# Substitutions in a nanobody against a Mesorhizobium DUF2604 protein

The target was a DUF2604 domain-containing protein from Mesorhizobium.

Target sequence: MKKLNETSTTAAGQATGSKNKITLIIVVNGDPVSVDANVNAPLHTVIGKALEMSGNVGQPPENWELKDAAGNVLDASKKIEDLGLVAGTKLFLSLRAGAAG

Starting nanobody, numbered sequentially along its chain: QVQLVESGGGVVQPGRSLRLSCAASGSISDDYDMGWYRQAPGKQRELVASIYLKKGWTNYADSVKGRFTISRDNSKNTMYLQMNSLKPEDTAVYYCYAIEVGPGPYSGGDDYDYWGQGTQVTVSS

Predicted starting complex, target first:
Amino acid sequence: MKKLNETSTTAAGQATGSKNKITLIIVVNGDPVSVDANVNAPLHTVIGKALEMSGNVGQPPENWELKDAAGNVLDASKKIEDLGLVAGTKLFLSLRAGAAG
Amino acid sequence: QVQLVESGGGVVQPGRSLRLSCAASGSISDDYDMGWYRQAPGKQRELVASIYLKKGWTNYADSVKGRFTISRDNSKNTMYLQMNSLKPEDTAVYYCYAIEVGPGPYSGGDDYDYWGQGTQVTVSS
Repeated sequence: MKKLNETSTTAAGQATGSKNKITLIIVVNGDPVSVDANVNAPLHTVIGKALEMSGNVGQPPENWELKDAAGNVLDASKKIEDLGLVAGTKLFLSLRAGAAG
Repeated sequence: QVQLVESGGGVVQPGRSLRLSCAASGSISDDYDMGWYRQAPGKQRELVASIYLKKGWTNYADSVKGRFTISRDNSKNTMYLQMNSLKPEDTAVYYCYAIEVGPGPYSGGDDYDYWGQGTQVTVSS
């Protein structure tokens, strides 16, 4: 049982488990997987999970890039909320061109 | 049921090092991503470093790559951020976080994202 977090928290704590999640469809080399993404989290959180769910564990996430449907490479360090992504958005995950590992 | 507490912040001169700690009050499932954000006055919160616990995969912002290292102890209850070669632009409040990344669609209910209260790092002469 967690304590009340108002005594120690300035941003978010144990009680901030808000329902700020949206489902994103991540197409990993053509294979779609669905990932719940917290809009207050960086987009990169989606990359690691999508790789695990699709069985693509041979290359680290830093060797992959995430693109929107128009082919723009998204900045994975940005908050999902700041990128304007909405539930059901399809994103495309592939190895970076020229990735050495 | 988990509280995250940061420590290790302070005021240092450029070029010096600091190590931040993020202690968790309980067990965190390996289905979590843990890491550090920072926020400077007047700026948006930005990712610094993260680790996906299940696989040990790390990620770093370009601005800190090669200078900062994220790690965790053998108990996996404490995460560290080693910050070397600090610059004035690293001045910010640093927040640790733990976010569960589950399969979709969103199932609702009792999922929790955990955030620390922040520790100040100031790099100035």

Every structure and outcome here came from computational prediction, not from an assay.

## Design 1: lysine 54 to methionine, tyrosine 97 to leucine

These substitutions reduced predicted binding relative to the starting nanobody. Lys54 in CDR2 had formed a salt bridge with target Glu52, and Tyr97 in CDR3 a hydrogen bond with target His44. Neither hydrophobic replacement could supply those interactions, though no reliable pose emerged to confirm the cause.

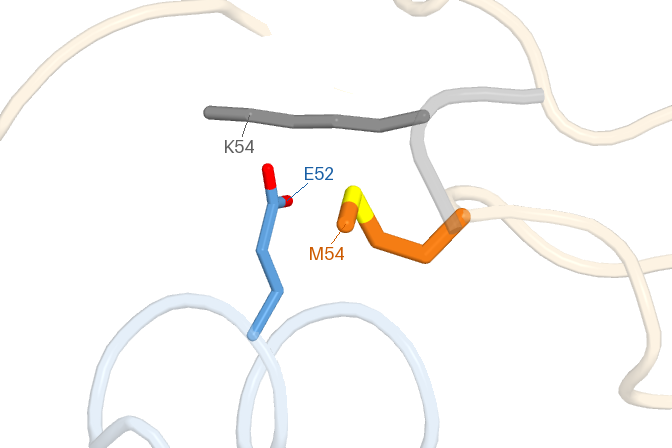
Lysine 54 to methionine beside target Glu52, with the old side chain gray, the new one orange and the target blue. These views use one predicted model apiece and draw its polar contacts as dashes; the discussion ignores those that don't recur across predictions.

## Design 2: tyrosine 52 to arginine, glycine 104 to alanine

Predicted binding was reduced. Tyr52 in CDR2 had hydrogen-bonded to target Glu52, while Gly104 in CDR3 grazed target Ser34 and Asp36. Arginine might seem a natural partner for glutamate, but the modelled complex was too uncertain to show any pairing.

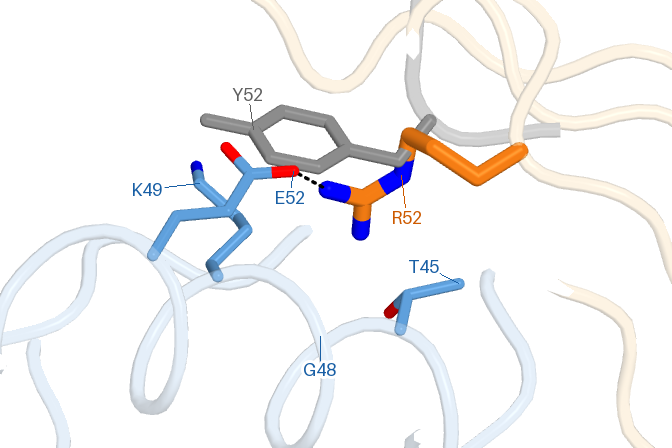
Tyrosine 52 to arginine near target Thr45, Gly48, Lys49 and Glu52.

## Design 3: serine 50 to threonine, serine 107 to aspartate

This pair also reduced predicted binding. Ser50 in CDR2 had hydrogen-bonded to target His44, and Ser107 in CDR3 had brushed target Asp36. Repulsion between the aspartates was possible, but the binder could not be placed with confidence.

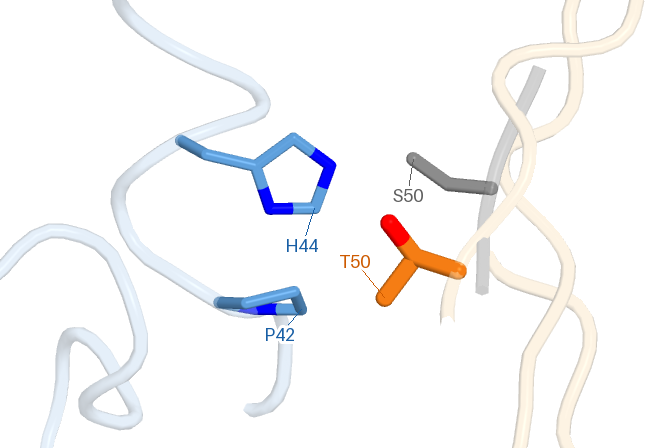
Serine 50 to threonine near target Pro42 and His44.

## Design 4: glycine 102 to proline, aspartate 111 to lysine

With these CDR3 substitutions, predicted binding was reduced, and the starting nanobody remained the current lead. Gly102 had lightly touched target Lys49, and Asp111 had formed a salt bridge with target Lys21. Proline may have constrained the loop, or lysine introduced repulsion; there was no dependable pose to check.

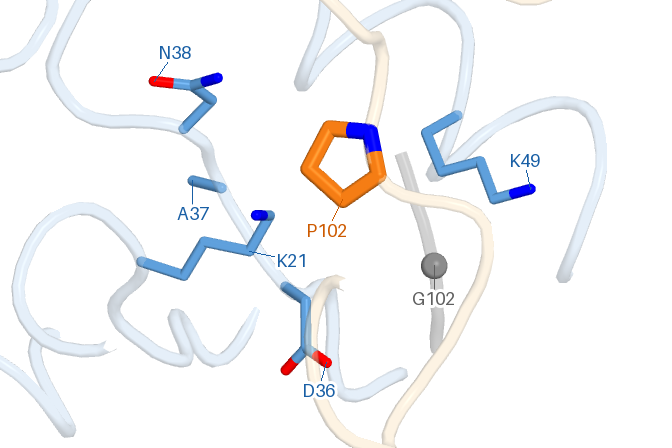
Glycine 102 to proline near target Asp36, Asn38 and Lys49.

## Design 5: aspartate 110 to phenylalanine, aspartate 111 to serine

Predicted binding improved, making this the current lead. In CDR3, Asp110 had lacked a steady partner, whereas Phe110 lay against target Ser18 and Lys19 in a shifted pose. Ser111 gave up the salt bridge but still touched target Lys21, hydrogen-bonded to target Asn20 and Asn38, and paired backbones with target Ser18. Together, the new contacts apparently outweighed the lost charge pair.

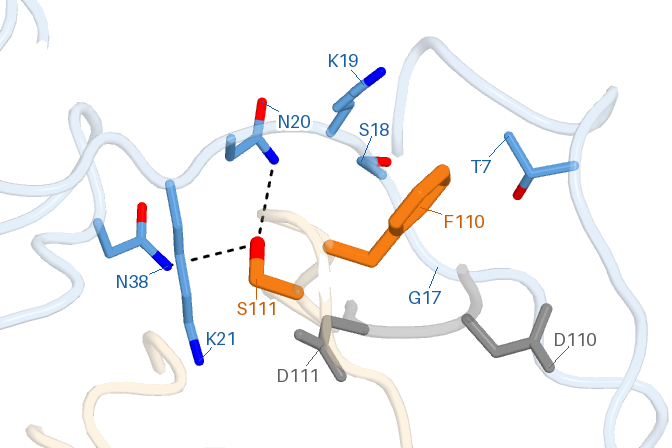
Aspartate 110 to phenylalanine and aspartate 111 to serine near target Ser18, Asn20 and Lys21, with the old binder laid onto the new pose.

## Design 6: isoleucine 99 to phenylalanine, aspartate 113 to glutamate

Predicted binding improved greatly, and both CDR3 substitutions were carried forward. Phe99, like isoleucine, rested against target Asn38, Asn40 and Ala41. Glu113 kept aspartate's hydrogen bonds to target Asn20, Asn38 and Asn40 and added packing against the latter two. The larger side chains may have filled this patch better, though neither was tested alone.

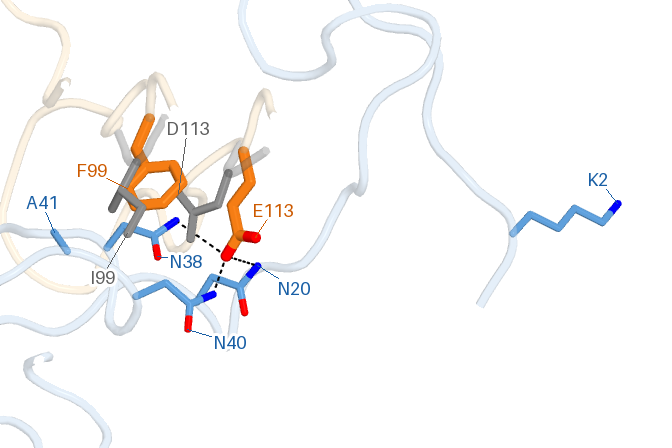
Isoleucine 99 to phenylalanine and aspartate 113 to glutamate near target Asn20, Asn38, Asn40 and Ala41.

## Design 7: tyrosine 52 to tryptophan, glycine 109 to alanine

The result was reduced predicted binding. Trp52 still lay against the target helix at Gly48 and Lys49 but lost tyrosine's hydrogen bond to target Glu52. That loss may have outweighed a new backbone hydrogen bond to target Lys21 from Ala109 in CDR3, where glycine had made only glancing contact.

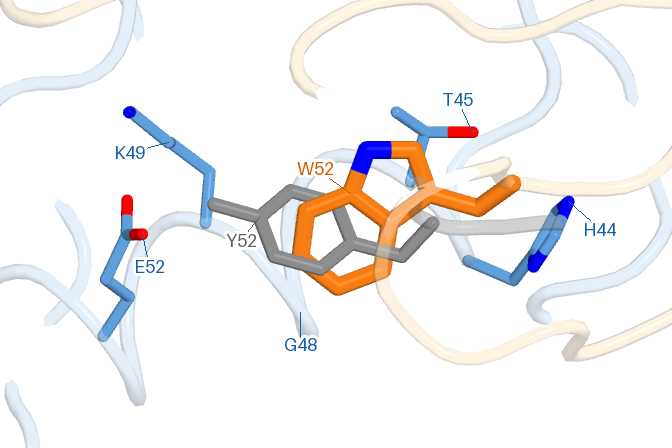
Tyrosine 52 to tryptophan near target Thr45, Gly48, Lys49 and Glu52.

## Design 8: lysine 55 to tyrosine, glycine 109 to aspartate

This design improved predicted binding and became the current lead. Tyr55 in CDR2 kept lysine's contact with target Val57 and also reached target Glu52. Asp109 only grazed target Lys21, without a salt bridge, although the binder's Gly108 gained a backbone hydrogen bond to that lysine. Either aromatic packing or a loop adjustment could have helped.

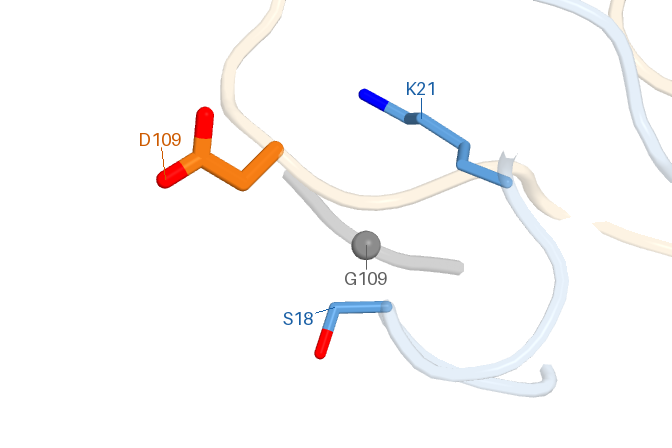
Glycine 109 to aspartate near target Ser18 and Lys21.

## Design 9: serine 111 to aspartate, glutamate 113 to asparagine

Predicted binding was sharply reduced. As the pose shifted, Asp111 engaged target Ser18 instead of target Asn20, Lys21 and Asn38. Of glutamate's hydrogen-bond partners, the shorter, neutral Asn113 retained only target Asn38. Disruption of this polar network was a likely cause.

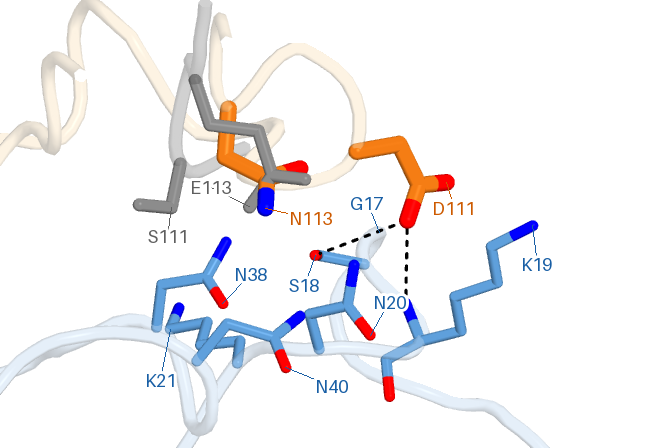
Serine 111 to aspartate and glutamate 113 to asparagine near target Ser18, Asn20, Asn38 and Asn40.

## Design 10: asparagine 59 to tryptophan, glutamate 113 to serine

A large reduction in predicted binding followed. In an altered pose, Trp59 in CDR2 touched target His44 and Ser77 but lacked asparagine's hydrogen bond to the backbone of target Ala76. Ser113 merely brushed target Gln14 and Asn38, so both positions lost polar contacts.

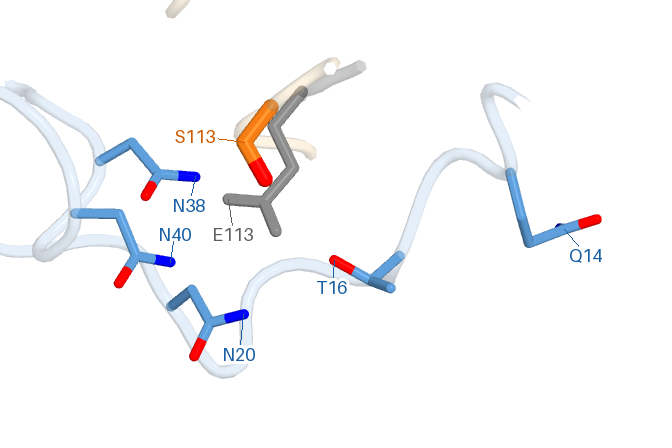
Glutamate 113 to serine near target Gln14, Asn20, Asn38 and Asn40.

## Design 11: asparagine 59 to glutamine, serine 111 to glycine

Predicted binding was reduced. The longer Gln59 touched target His44 and Ala76 without the hydrogen bond to the latter. Gly111 lost serine's packing, and its backbone bonded to target Asn38 instead of Asn20. Even these modest changes appeared to disturb the hydrogen-bond geometry.

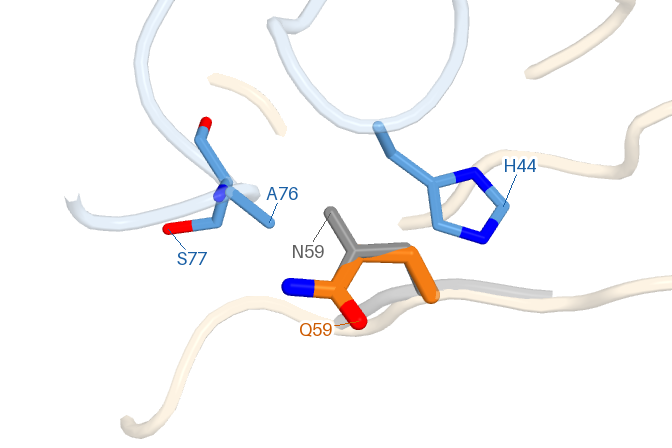
Asparagine 59 to glutamine near target His44, Ala76 and Ser77.

## Design 12: lysine 54 to arginine, glutamate 113 to serine

These substitutions greatly reduced predicted binding. Arg54 preserved the salt bridge with target Glu52 as the pose moved. Ser113 bonded to target Asn38 and Asn40 but no longer reached target Asn20 or Thr16. As in design 10, shortening residue 113 was a plausible cause.

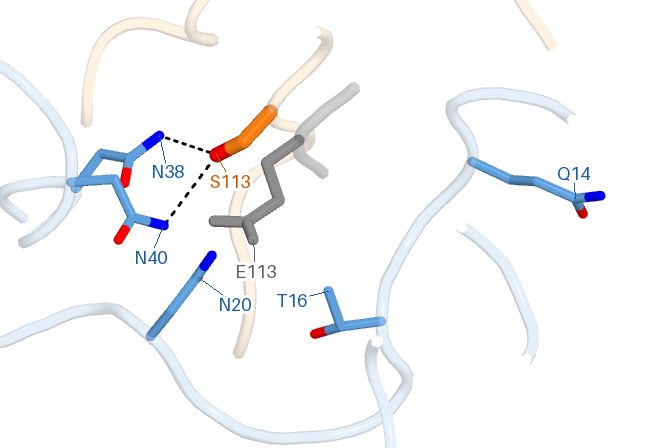
Glutamate 113 to serine near target Thr16, Asn20, Asn38 and Asn40.

## Design 13: tyrosine 97 to glycine, valine 101 to tyrosine

Here too, predicted binding was strongly reduced. Gly97 lost a faint contact with target Pro42, while Tyr101 in CDR3 kept valine's partners, target Thr45 and Lys49. Those contacts explained little, but the binder shifted and its Gly102 lost a backbone hydrogen bond with target Asp36, suggesting a disturbed loop.

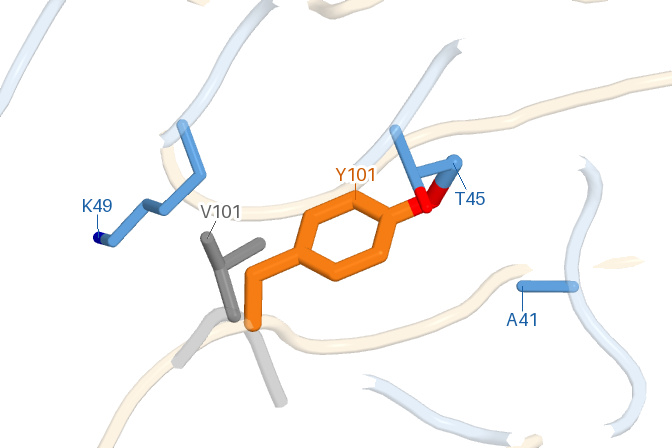
Valine 101 to tyrosine near target Ala41, Thr45 and Lys49.

## Design 14: phenylalanine 99 to proline, glycine 102 to isoleucine

Predicted binding was greatly reduced. Phe99 had covered target Asn38, Asn40 and Ala41, and Gly102 had paired backbones with target Asp36. Proline and branched isoleucine both restrict backbone shape and may have distorted CDR3, but no trustworthy pose was obtained.

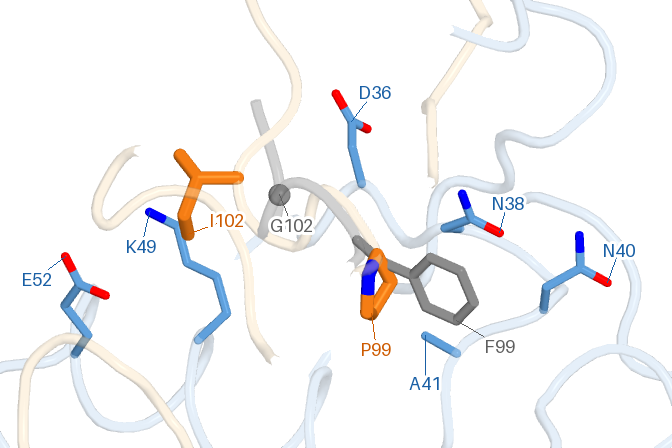
Phenylalanine 99 to proline and glycine 102 to isoleucine, laid onto the earlier pose near target Asp36, Asn38 and Asn40.

## Design 15: tyrosine 52 to asparagine, glutamate 113 to valine

The pair reduced predicted binding by a wide margin. The binder moved, and neither new residue held a steady contact. Asn52 was probably too short to reach target Glu52, and the nonpolar side chain of Val113 could not hydrogen-bond to the target's asparagines.

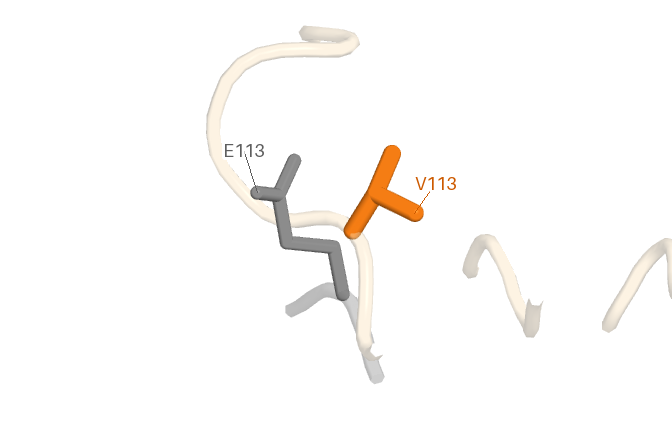
Glutamate 113 to valine, with the old binder laid onto the new pose and no target residue close enough to draw.

## Design 16: tyrosine 52 to glutamine, tyrosine 112 to glycine

Predicted binding was essentially unchanged, so design 8 remained the current lead. In a shifted pose, Gln52 lost the ring's packing but kept the hydrogen bond to target Glu52, suggesting that this bond mattered more. In CDR3, Tyr112 had only skimmed target Asn38, and Gly112 similarly skimmed target Ala15.

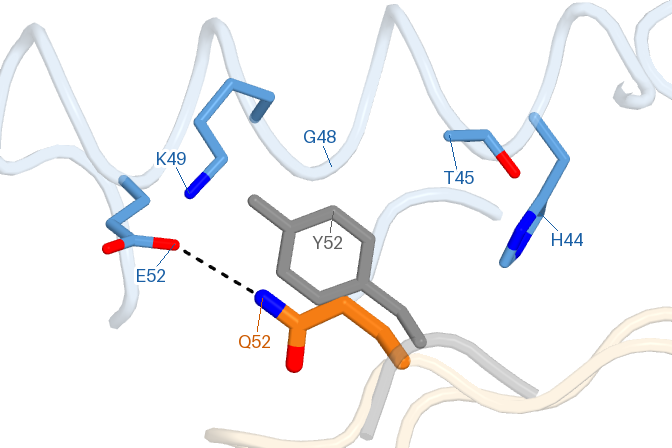
Tyrosine 52 to glutamine near target Thr45, Gly48, Lys49 and Glu52.

## Design 17: aspartate 33 to leucine, phenylalanine 110 to aspartate

Predicted binding was much reduced. Leu33 in CDR1 still touched target Thr45 but lost aspartate's hydrogen bond to it. Asp110 traded ring packing against target Gly17 and Ser18 for a hydrogen bond to the latter's backbone, and the pose changed. Either loss could have contributed.

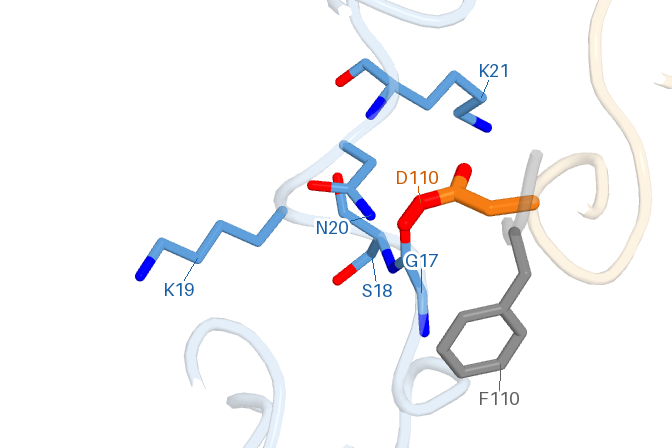
Phenylalanine 110 to aspartate near target Gly17 and Ser18, with the old binder laid onto the new pose.

## Design 18: aspartate 33 to serine, tyrosine 52 to leucine

This combination reduced predicted binding. With the binder repositioned, Ser33 touched target Thr45, and Leu52 lay against target His44, Thr45 and Gly48. Packing apparently did not replace the lost hydrogen bonds to target Thr45 and Glu52.

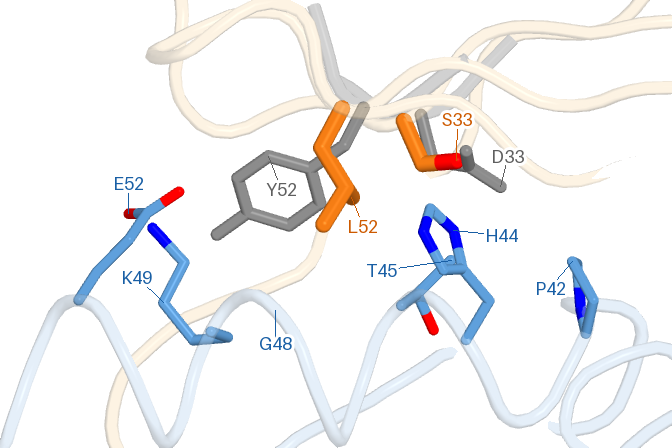
Aspartate 33 to serine and tyrosine 52 to leucine near target His44, Thr45, Gly48 and Glu52.

## The final design and what the predictions favored

Design 8 was the best overall, with greatly improved predicted binding over the start and a confidently modelled interface. It carried Phe110 and Ser111 from design 5, Phe99 and Glu113 from design 6, and its own Tyr55 and Asp109.

Final sequence: QVQLVESGGGVVQPGRSLRLSCAASGSISDDYDMGWYRQAPGKQRELVASIYLKYGWTNYADSVKGRFTISRDNSKNTMYLQMNSLKPEDTAVYYCYAFEVGPGPYSGDFSYEYWGQGTQVTVSS

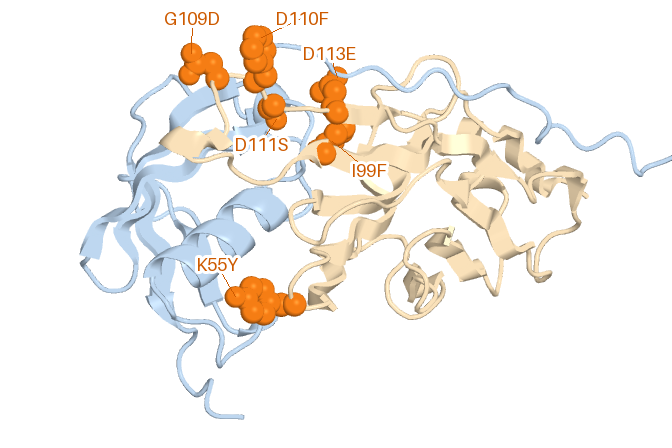
The final complex, with the target pale blue, the binder pale orange and side chains that differ from the start as orange spheres.

Because substitutions came in pairs, preferences at single positions remained inferences. In CDR3, the predictions favored a long hydrogen-bond acceptor, Glu113, spanning target Asn20, Asn38 and Asn40, with small, neutral Ser111 nearby. They also favored aromatic rings at binder positions 99, against target Asn38, Asn40 and Ala41, and 110, against target Gly17 and Ser18.

Around the target helix, the favored binder offered hydrogen bonds from Asp33 to target Thr45, from tyrosine or glutamine at 52 to target Glu52, and from Asn59 to target Ala76. It kept a positive charge at 54, with packing from Tyr55, Val101 and the unvaried Trp57.

The predictions disfavored designs with short or nonpolar side chains at binder position 113, charge at 111, lost hydrogen bonds at 33, 52 or 59, or replacements for Tyr97 and Gly102.